Biochemist: Which surface of the target does the binder cover? The target is the camelid protein Connector enhancer of kinase suppressor of ras 3-like, or a domain of it, and the binder is an antibody Fv.

Target: MAQSFRLFQGDPTVTSSPTEVRAWIEELDYSFLVYGEKFERAEINGEKLHDITRQKLNELGIIRTDHQDIILKAVANIYKKNKVEQQAMQREDQCVRISK

Starting antibody: VH: DVQLQESGPSLVKPSQTLSLTCSVTGDSIFNREISWIRKFPGNRLEYMGYVNFLDKTGYNPSLKSRISITRDTSKNQYYLDLNSVTTEDTATYYCANFFGTYWGQGTLVTVSA VL: DIVLTQSPATLSVTPGNSVSLSCRASQSVGDYLHWYQQKSHESPRLLIKYGSTLESGIPSRFSGSGSGTDFTLSINSVETEDFGMYFCQQRRSENPTFGGGTKLEIK

Co-folded model of the target and the binder:
């Protein structure tokens, strides 16, 4: 139970460290190594990553819109996956709650 | 937990195509990069290439004319094809995630006439 | 290609002693140098990332240092489970490369 939040290494969570976020963004494309360094220096943790906006990417110096689109899509994919897992857990809880 | 497992033939004849599958259980490969690495007799490791979540590939220049790495997210599998093999391609083949925190067990492929 | 040269090729040590393994890059890789251990009959295991960051679950007797071209993996007070192969890998370029390995064996 204490390790339940480490479901898949590589995907950031709200508790991910800036170094873990760095590793994640560098996995998206090899040309993003410099972006990983920018994220780490700015101390972008998992919570800040989940709320990342195009404006924040501009402030970090990540100005290419095609690169911004890749990053924002990858963040959205993390959120979509977590929502599906949450819905599956809610259905499982409803099935388990059959005794009264 | 995430598990990776390589599968395919253990013996391939020279000039044929070596085809391997990396099957992933415990999570989806949709947002992932996988790499293929091989270990030669004598314990030398060689990075072969990758495919990432955008289906972009990168290949070791020494293999670029012969290698193809693909994936099928509906089957949660990655594939390695290596064309025109010689006895020098005899090795243990691994799939591994980006940082190498998960490796398959490896599969020995012998190229012999 | 970025060539990584590991030395020594073989290192014999009595358990309890400390050792250092060297990895030198043919050109700067910044901090994009990672260390792996491979024991007999096992798959490689990540030990150190970014030159000096200890991977979760790896004993604190392992440490890494260096940047640019010269890197060192140190094992303080070697234990019997530490014997095996050690590889460095650079990921600075799109074609990651491995060093030739150092075999750590019992003296």
């Amino acid at each position: 139970m204490a390790q339940s939040f480490r479901l898949f290494q590589g995907d950031p969570t709200v508790t991910s460290s800036p170094t873990e976020v760095r590793a994640w963004i560098e996995e998206l494309d090899y040309s993003f190594l410099v972006y990983g360094e920018k994220f780490e220096r700015a101390e972008i943790n998992g919570e800040k990553l989940h709320d990342i906006t195009r404006q924040k990417l501009n402030e970090l110096g990540i100005i290419r819109t095609d690169h911004q689109d890749i990053i924002l899509k990858a963040v959205a994919n993390i959120y979509k996956k977590n929502k599906v897992e949450q819905q599956a857990m809610q259905r499982e809880d409803q099935c388990v709650r059959i005794s009264k | 937990d995430v598990q990776l497992q390589e599968s395919g033939p253990s013996l391939v004849k020279p000039s044929q195509t070596l085809s391997l599958t990396c099957s992933v259980t415990g999570d989806s490969i949709f947002n992932r990069e996988i790499s293929w690495i091989r270990k030669f007799p004598g314990n030398r490791l060689e990075y072969m290439g990758y495919v990432n979540f955008l289906d972009k590939t990168g290949y070791n220049p020494s293999l670029k004319s012969r290698i193809s790495i693909t994936r099928d997210t509906s089957k949660n599998q990655y594939y390695l094809d290596l064309n025109s093999v010689t006895t020098e391609d005899t090795a243990t083949y691994y799939c591994a995630n980006f940082f190498g925190t998960y490796w398959g067990q490896g599969t020995l492929v012998t190229v012999s006439a | 290609d970025i060539v990584l040269t590991q030395s020594p090729a073989t290192l014999s040590v009595t358990p309890g002693n400390s050792v250092s393994l060297s990895c030198r890059a043919s050109q700067s890789v910044g901090d994009y140098l990672h260390w792996y251990q491979q024991k007999s009959h096992e798959s490689p295991r990540l030990l150190i990332k970014y030159g000096s960051t200890l991977e979760s679950g790896i004993p604190s007797r392992f440490s890494g240092s260096g940047s640019g071209t010269d890197f060192t993996l140190s094992i303080n007070s070697v234990e019997t489970e530490d014997f095996g192969m050690y590889f460095c890998q650079q990921r600075r370029s799109e074609n990651p490369t491995f060093g030739g390995g150092t075999k750590l064996e019992i003296k």

Structural biologist: A largely helical, acidic face running from Thr19 to Glu40, together with the loop from Phe8 to Asp11 and the helix from Ile70 to Asn77. Numbering is sequential along each chain, with no antibody scheme. All structures and binding effects here are computed, not measured, and may be mistaken.

Biochemist: What does light-chain Tyr32His do? The tyrosine hydrogen-bonds to the target's Arg22, Glu26, Glu37 and Leu33 backbone, and rests against Glu26 and Leu33.

Structural biologist: It gives a better predicted binder, which becomes the best design so far. Histidine keeps the Arg22 and Glu37 bonds and the Leu33 packing but loses the rest. A smaller polar ring may fit more comfortably, though the contacts alone don't explain the gain.

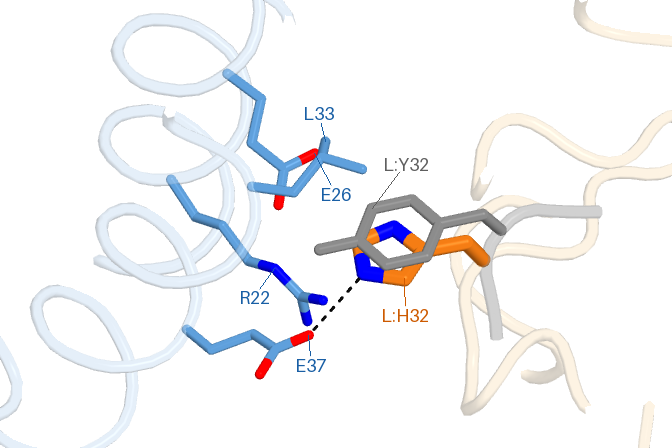
Light-chain Tyr32His, with the old side chain gray, the new one orange, and target Arg22, Glu26, Leu33 and Glu37 blue. Only one of the repeated predictions is pictured each time, with dashes for its possible hydrogen bonds; some don't hold up in repeat predictions, and the text doesn't count them.

Biochemist: Heavy-chain Phe98 lies against the target's Glu26 and Glu27. What about Phe98Thr?

Structural biologist: That comes out behind in the prediction. Threonine reaches only Glu27, and heavy-chain Arg32 loses its salt bridge to that glutamate. Covering both glutamates probably takes a broad ring.

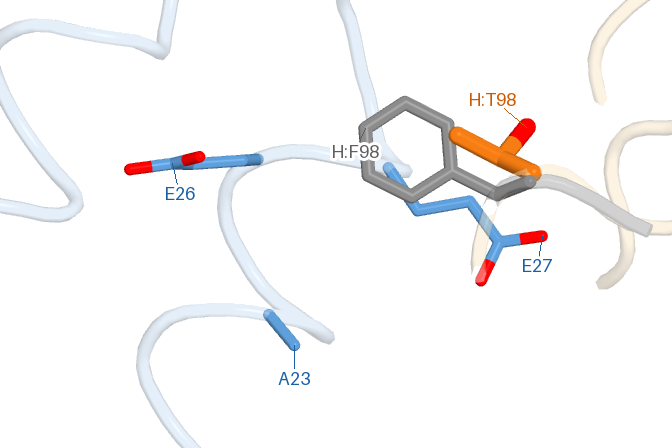
Heavy-chain Phe98Thr with target Ala23, Glu26 and Glu27.

Biochemist: And light-chain Tyr50Asn? The tyrosine sits against target Thr19, Arg22 and Glu26, and hydrogen-bonds to Glu26.

Structural biologist: It is predicted to bind far worse, and the antibody can no longer be placed reliably. Asparagine is presumably too short to span that stretch of helix.

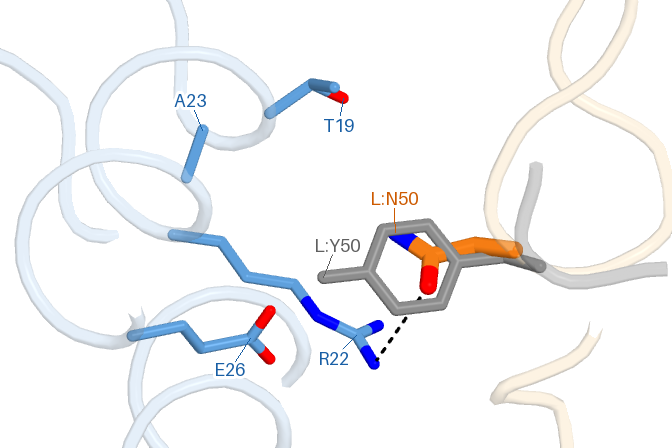
Light-chain Tyr50Asn with target Thr19, Arg22, Ala23 and Glu26.

Biochemist: Light-chain Arg92 makes a backbone hydrogen bond to the target's Tyr30. How does Arg92Tyr fare?

Structural biologist: The modelled interface deteriorates. The bond goes, and tyrosine only grazes target Leu33. A flexible, positive side chain may suit this acidic neighborhood better.

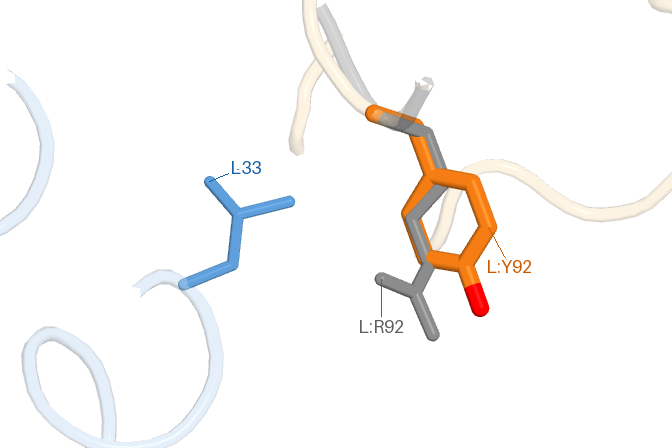
Light-chain Arg92Tyr with target Leu33.

Biochemist: What about heavy-chain Asn31Trp? In the best design so far, the asparagine only brushes target Asp11, Glu27 and Asn77.

Structural biologist: The edit is predicted to be advantageous and is carried forward. Tryptophan lies against the target's Lys73, Ala74 and Asn77, and heavy-chain Phe53 gains contact with Ile70. The large ring probably covers helix surface that asparagine leaves exposed.

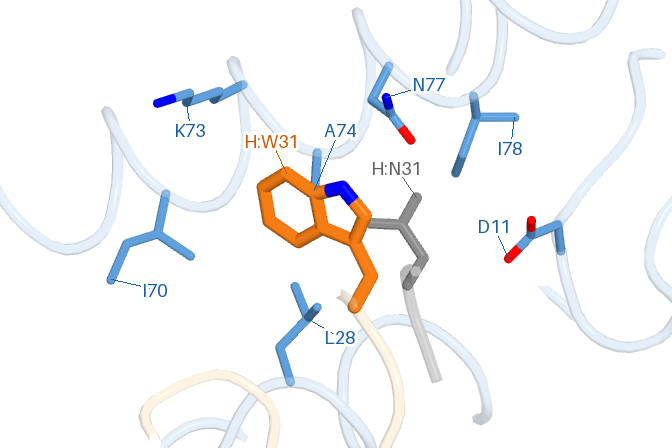
Heavy-chain Asn31Trp with target residues including Ile70, Lys73, Ala74 and Asn77.

Biochemist: Heavy-chain Asp27 touches target Phe8 and forms a salt bridge with Lys81, while sitting near the like-charged Asp11. What happens with Asp27Asn?

Structural biologist: We get a poorer predicted binder. The antibody shifts, asparagine just skims target Arg6, and heavy-chain Trp31 and Phe53 lose Lys73 and Ile70, respectively. The salt bridge seems to outweigh the repulsion.

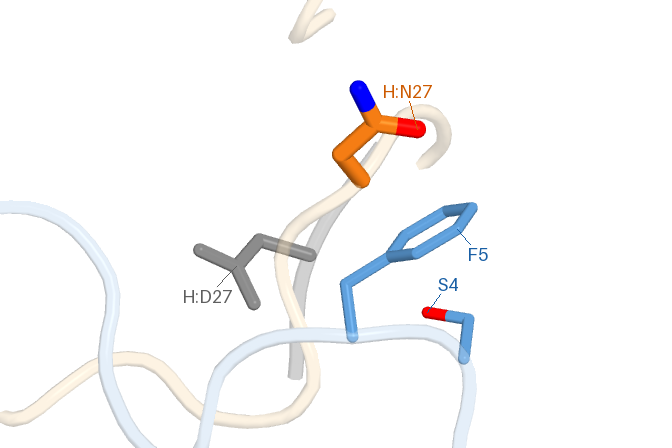
Heavy-chain Asp27Asn with target Ser4 and Phe5, the old binder overlaid on the new pose.

Biochemist: Suppose heavy-chain Phe98Tyr and Phe99Leu come together. Phe98 covers target Glu26 and Glu27, and Phe99 rests on Ala23.

Structural biologist: This variant comes out ahead in the prediction and is now the best design so far. Tyr98 keeps both glutamate contacts, adds Ala23 and hydrogen-bonds to Glu26, while Leu99 hardly reaches Ala23. Heavy-chain Arg32 also gains a bond to the target's Gly10 backbone. The new hydroxyl may help, but the two edits can't be credited separately.

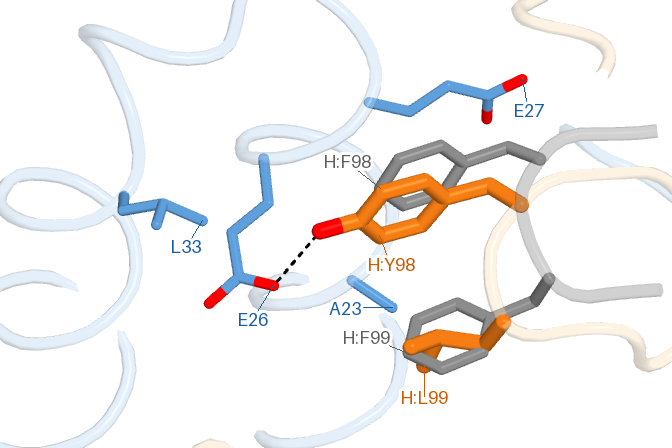
Heavy-chain Phe98Tyr and Phe99Leu with target Ala23, Glu26, Glu27 and Leu33.

Biochemist: How about heavy-chain Ser28Gly with light-chain Asp31Glu? The serine grazes target Phe8, and the aspartate pairs with Arg22, close to the acidic Glu37 and Glu40.

Structural biologist: Together they are predicted to be very damaging. Glutamate keeps the Arg22 salt bridge and glycine brushes target Leu7, but the antibody moves and heavy-chain Trp31 leaves its helix. Glycine may loosen the loop carrying Trp31, though either edit could be responsible.

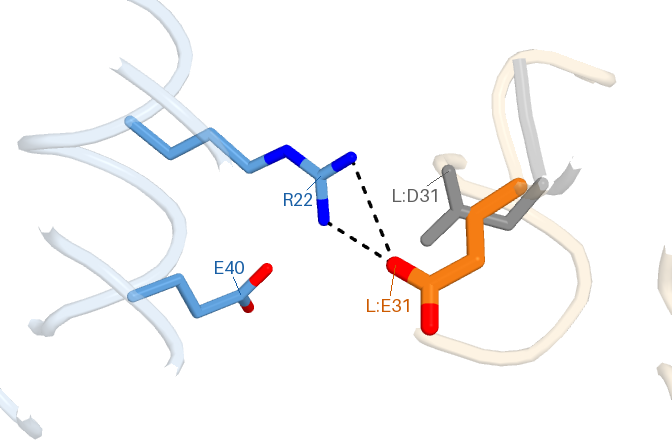
Light-chain Asp31Glu with target Arg22 and Glu40.

Biochemist: And heavy-chain Asn52Val with Phe53Gly? Asn52 hydrogen-bonds to target Asp29 and the Leu28 backbone, while Phe53 nestles against Leu28 and Ile70.

Structural biologist: The modelled interface deteriorates sharply. Valine scarcely meets target Glu27, glycine holds no lasting contact, and the antibody shifts, again dislodging heavy-chain Trp31. Losing hydrogen bonds and hydrophobic cover together probably unseats this side.

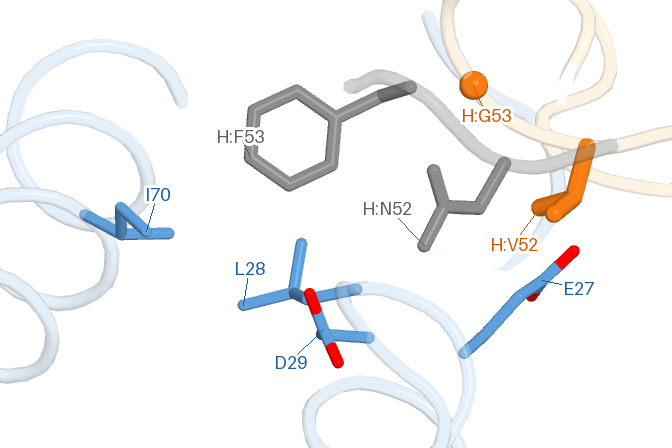
Heavy-chain Asn52Val and Phe53Gly with target Glu27, Leu28, Asp29 and Ile70.

Biochemist: Heavy-chain Arg32 forms salt bridges with target Asp11 and Glu27 and bonds to the Gly10 backbone. What if Arg32Asn accompanies heavy-chain Tyr98Asn, replacing the ring over Ala23, Glu26 and Glu27?

Structural biologist: The result is a far poorer predicted binder, with no dependable placement on the target. Two short, neutral side chains likely can't supply the charge and coverage this acidic patch takes.

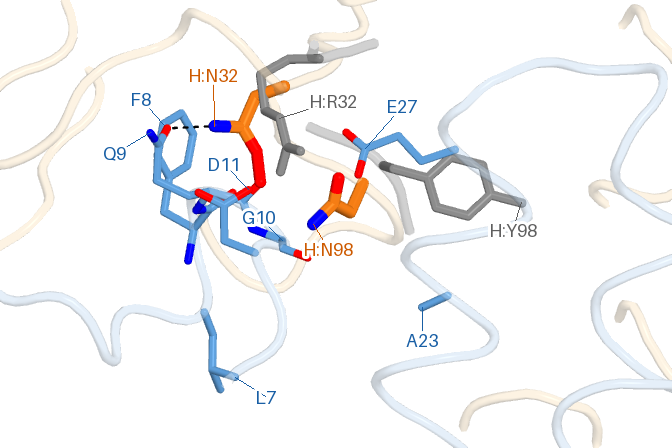
Heavy-chain Arg32Asn and Tyr98Asn with target residues including Gly10, Asp11, Ala23 and Glu27.

Biochemist: What do heavy-chain Asn52Ile and Lys56Asn do? Asn52 bonds to the target's Leu28 backbone and Asp29, and Lys56 forms a salt bridge with Asp29.

Structural biologist: The variant is predicted to bind worse. Isoleucine merely leans on Asp29, and Asn56 barely reaches it. That carboxylate loses both polar partners, which is the likely cost.

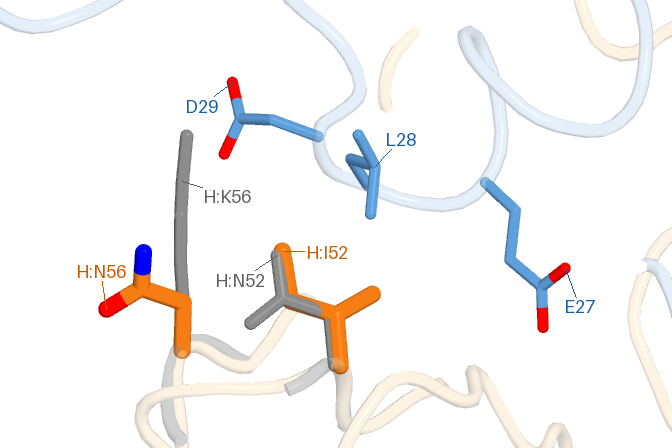
Heavy-chain Asn52Ile and Lys56Asn with target Glu27, Leu28 and Asp29, the old binder overlaid on the new pose.

Biochemist: Light-chain His32 bonds to target Arg22 and Glu37 and touches Leu33. What about His32Arg?

Structural biologist: It is predicted to be tolerated, with no real change, so histidine stays. Arginine forms salt bridges with Glu26 and Glu37 and bonds to the Leu33 backbone. However, it sits near the positive Arg22, and heavy-chain Tyr98 loses its Glu26 bond, so gains and losses may cancel.

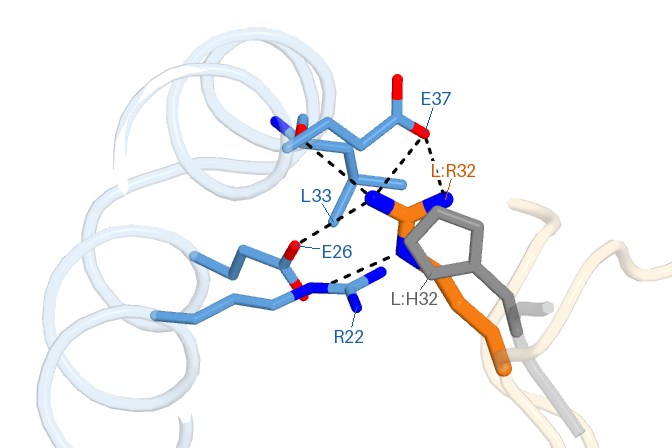
Light-chain His32Arg with target Arg22, Glu26, Leu33 and Glu37.

Biochemist: And heavy-chain Tyr102Ile, where the tyrosine only skims the target's Gln9?

Structural biologist: It comes out level in the prediction and isn't adopted. Isoleucine has no persistent target contact, but there was apparently little to lose.

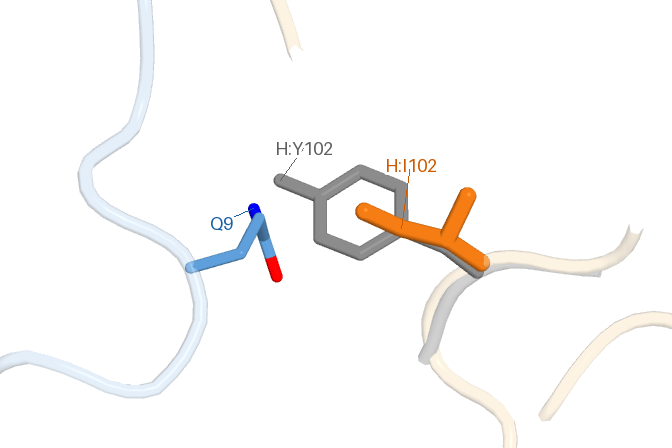
Heavy-chain Tyr102Ile with target Gln9.

Biochemist: Consider heavy-chain Arg32Lys with Tyr98Leu. The arginine engages target Gly10, Asp11 and Glu27, and the tyrosine Ala23, Glu26 and Glu27.

Structural biologist: That falls far behind in the prediction. Lysine keeps only the Asp11 salt bridge, leucine has no stable contact, and heavy-chain Glu33 lets go of Glu27. Charge and hydrophobicity alone seem not to replace arginine's forked tip and a flat ring, though their shares are unknown.

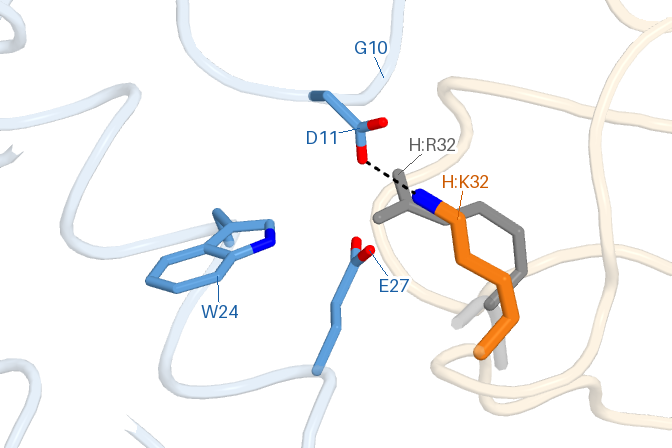
Heavy-chain Arg32Lys with target Gly10, Asp11, Trp24 and Glu27.

Biochemist: What about heavy-chain Leu54Pro with light-chain Ser93Asp? The old residues lightly touch target Asp29 and Tyr30, respectively.

Structural biologist: The pair is predicted to be damaging. Proline makes no regular contact, and aspartate only brushes target Tyr30 and Leu33. Hydrogen bonds go elsewhere, including heavy-chain Asn52 to Asp29 and light-chain His32 to Arg22. Proline may distort its loop, or the added negative charge may suit this face poorly.

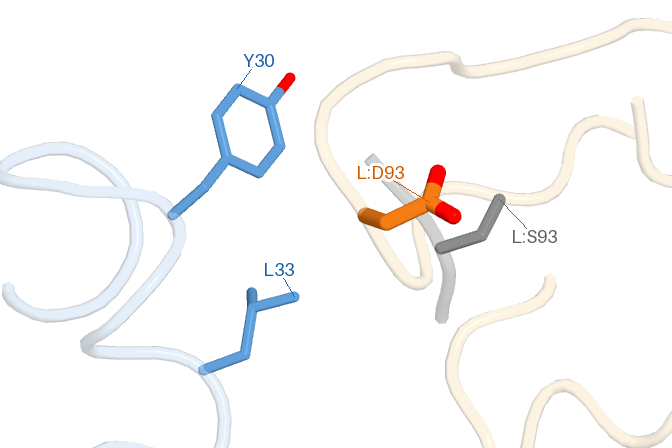
Light-chain Ser93Asp with target Tyr30 and Leu33.

Biochemist: How does light-chain Tyr50Asn fare in the best design so far? The tyrosine still covers target Thr19, Arg22 and Glu26.

Structural biologist: It is again predicted to bind worse, though less severely. Asparagine just grazes Arg22, while heavy-chain Tyr98 and light-chain His32 lose their bonds to Glu26 and Arg22, respectively. The ring probably supports its neighbors too.

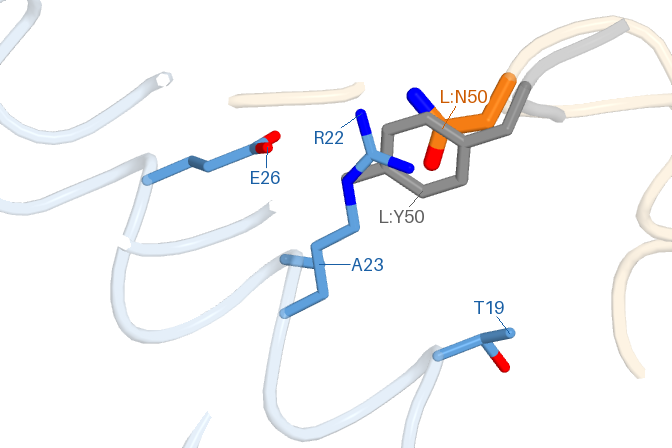
Light-chain Tyr50Asn with target Thr19, Arg22, Ala23 and Glu26.

Biochemist: And restoring two starting residues with heavy-chain Trp31Asn and Tyr98Phe? Trp31 covers target Lys73, Ala74 and Asn77, and Tyr98 covers Ala23, Glu26 and Glu27, bonding to Glu26.

Structural biologist: The modelled interface deteriorates. Asparagine offers only a hydrogen bond to Asn77, and phenylalanine keeps the packing without the Glu26 bond. This fits the earlier predicted gain from tryptophan but doesn't isolate the hydroxyl's value.

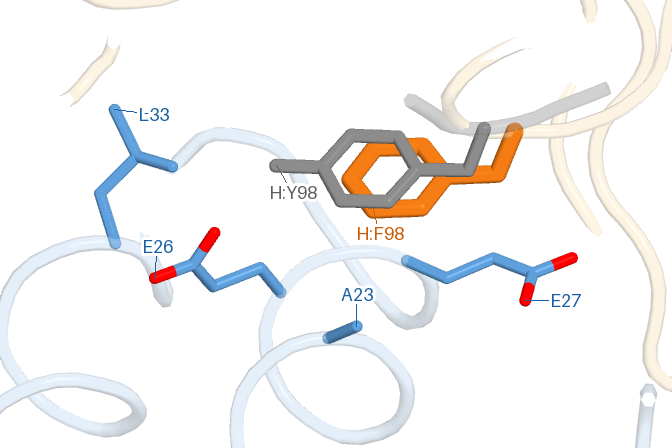
Heavy-chain Tyr98Phe with target Ala23, Glu26, Glu27 and Leu33.

Biochemist: Which design is best overall?

Structural biologist: The one with light-chain Tyr32His and heavy-chain Asn31Trp, Phe98Tyr and Phe99Leu. It is a far better predicted binder than the start, with a confidently modelled interface.

Final antibody: VH: DVQLQESGPSLVKPSQTLSLTCSVTGDSIFWREISWIRKFPGNRLEYMGYVNFLDKTGYNPSLKSRISITRDTSKNQYYLDLNSVTTEDTATYYCANYLGTYWGQGTLVTVSA VL: DIVLTQSPATLSVTPGNSVSLSCRASQSVGDHLHWYQQKSHESPRLLIKYGSTLESGIPSRFSGSGSGTDFTLSINSVETEDFGMYFCQQRRSENPTFGGGTKLEIK

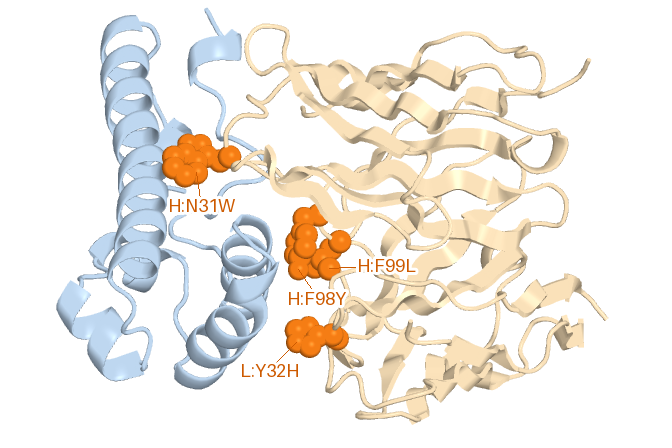
The final complex, target pale blue and binder pale orange, with side chains that differ from the start as orange spheres.

Biochemist: So what does this target want from a binder?

Structural biologist: The predictions favor aromatic rings over its helices: heavy-chain Trp31 on Lys73, Ala74 and Asn77, heavy-chain Tyr98 on Ala23, Glu26 and Glu27, and light-chain Tyr50 on Thr19, Arg22 and Glu26. They also favor keeping heavy-chain Asp27 and light-chain Arg92, with histidine or arginine at light-chain position 32.

Paired edits suggest, less firmly, that the target's Asp11 and Glu27 want heavy-chain Arg32, its Asp29 wants the polar heavy-chain Asn52 and Lys56, and its Leu28 and Ile70 want the hydrophobic heavy-chain Phe53. Heavy-chain position 102 looks permissive. The predictions argue against shrinking the central rings, stripping polar partners from the target's carboxylates and, tentatively, putting glycine or proline into the heavy-chain contact loops.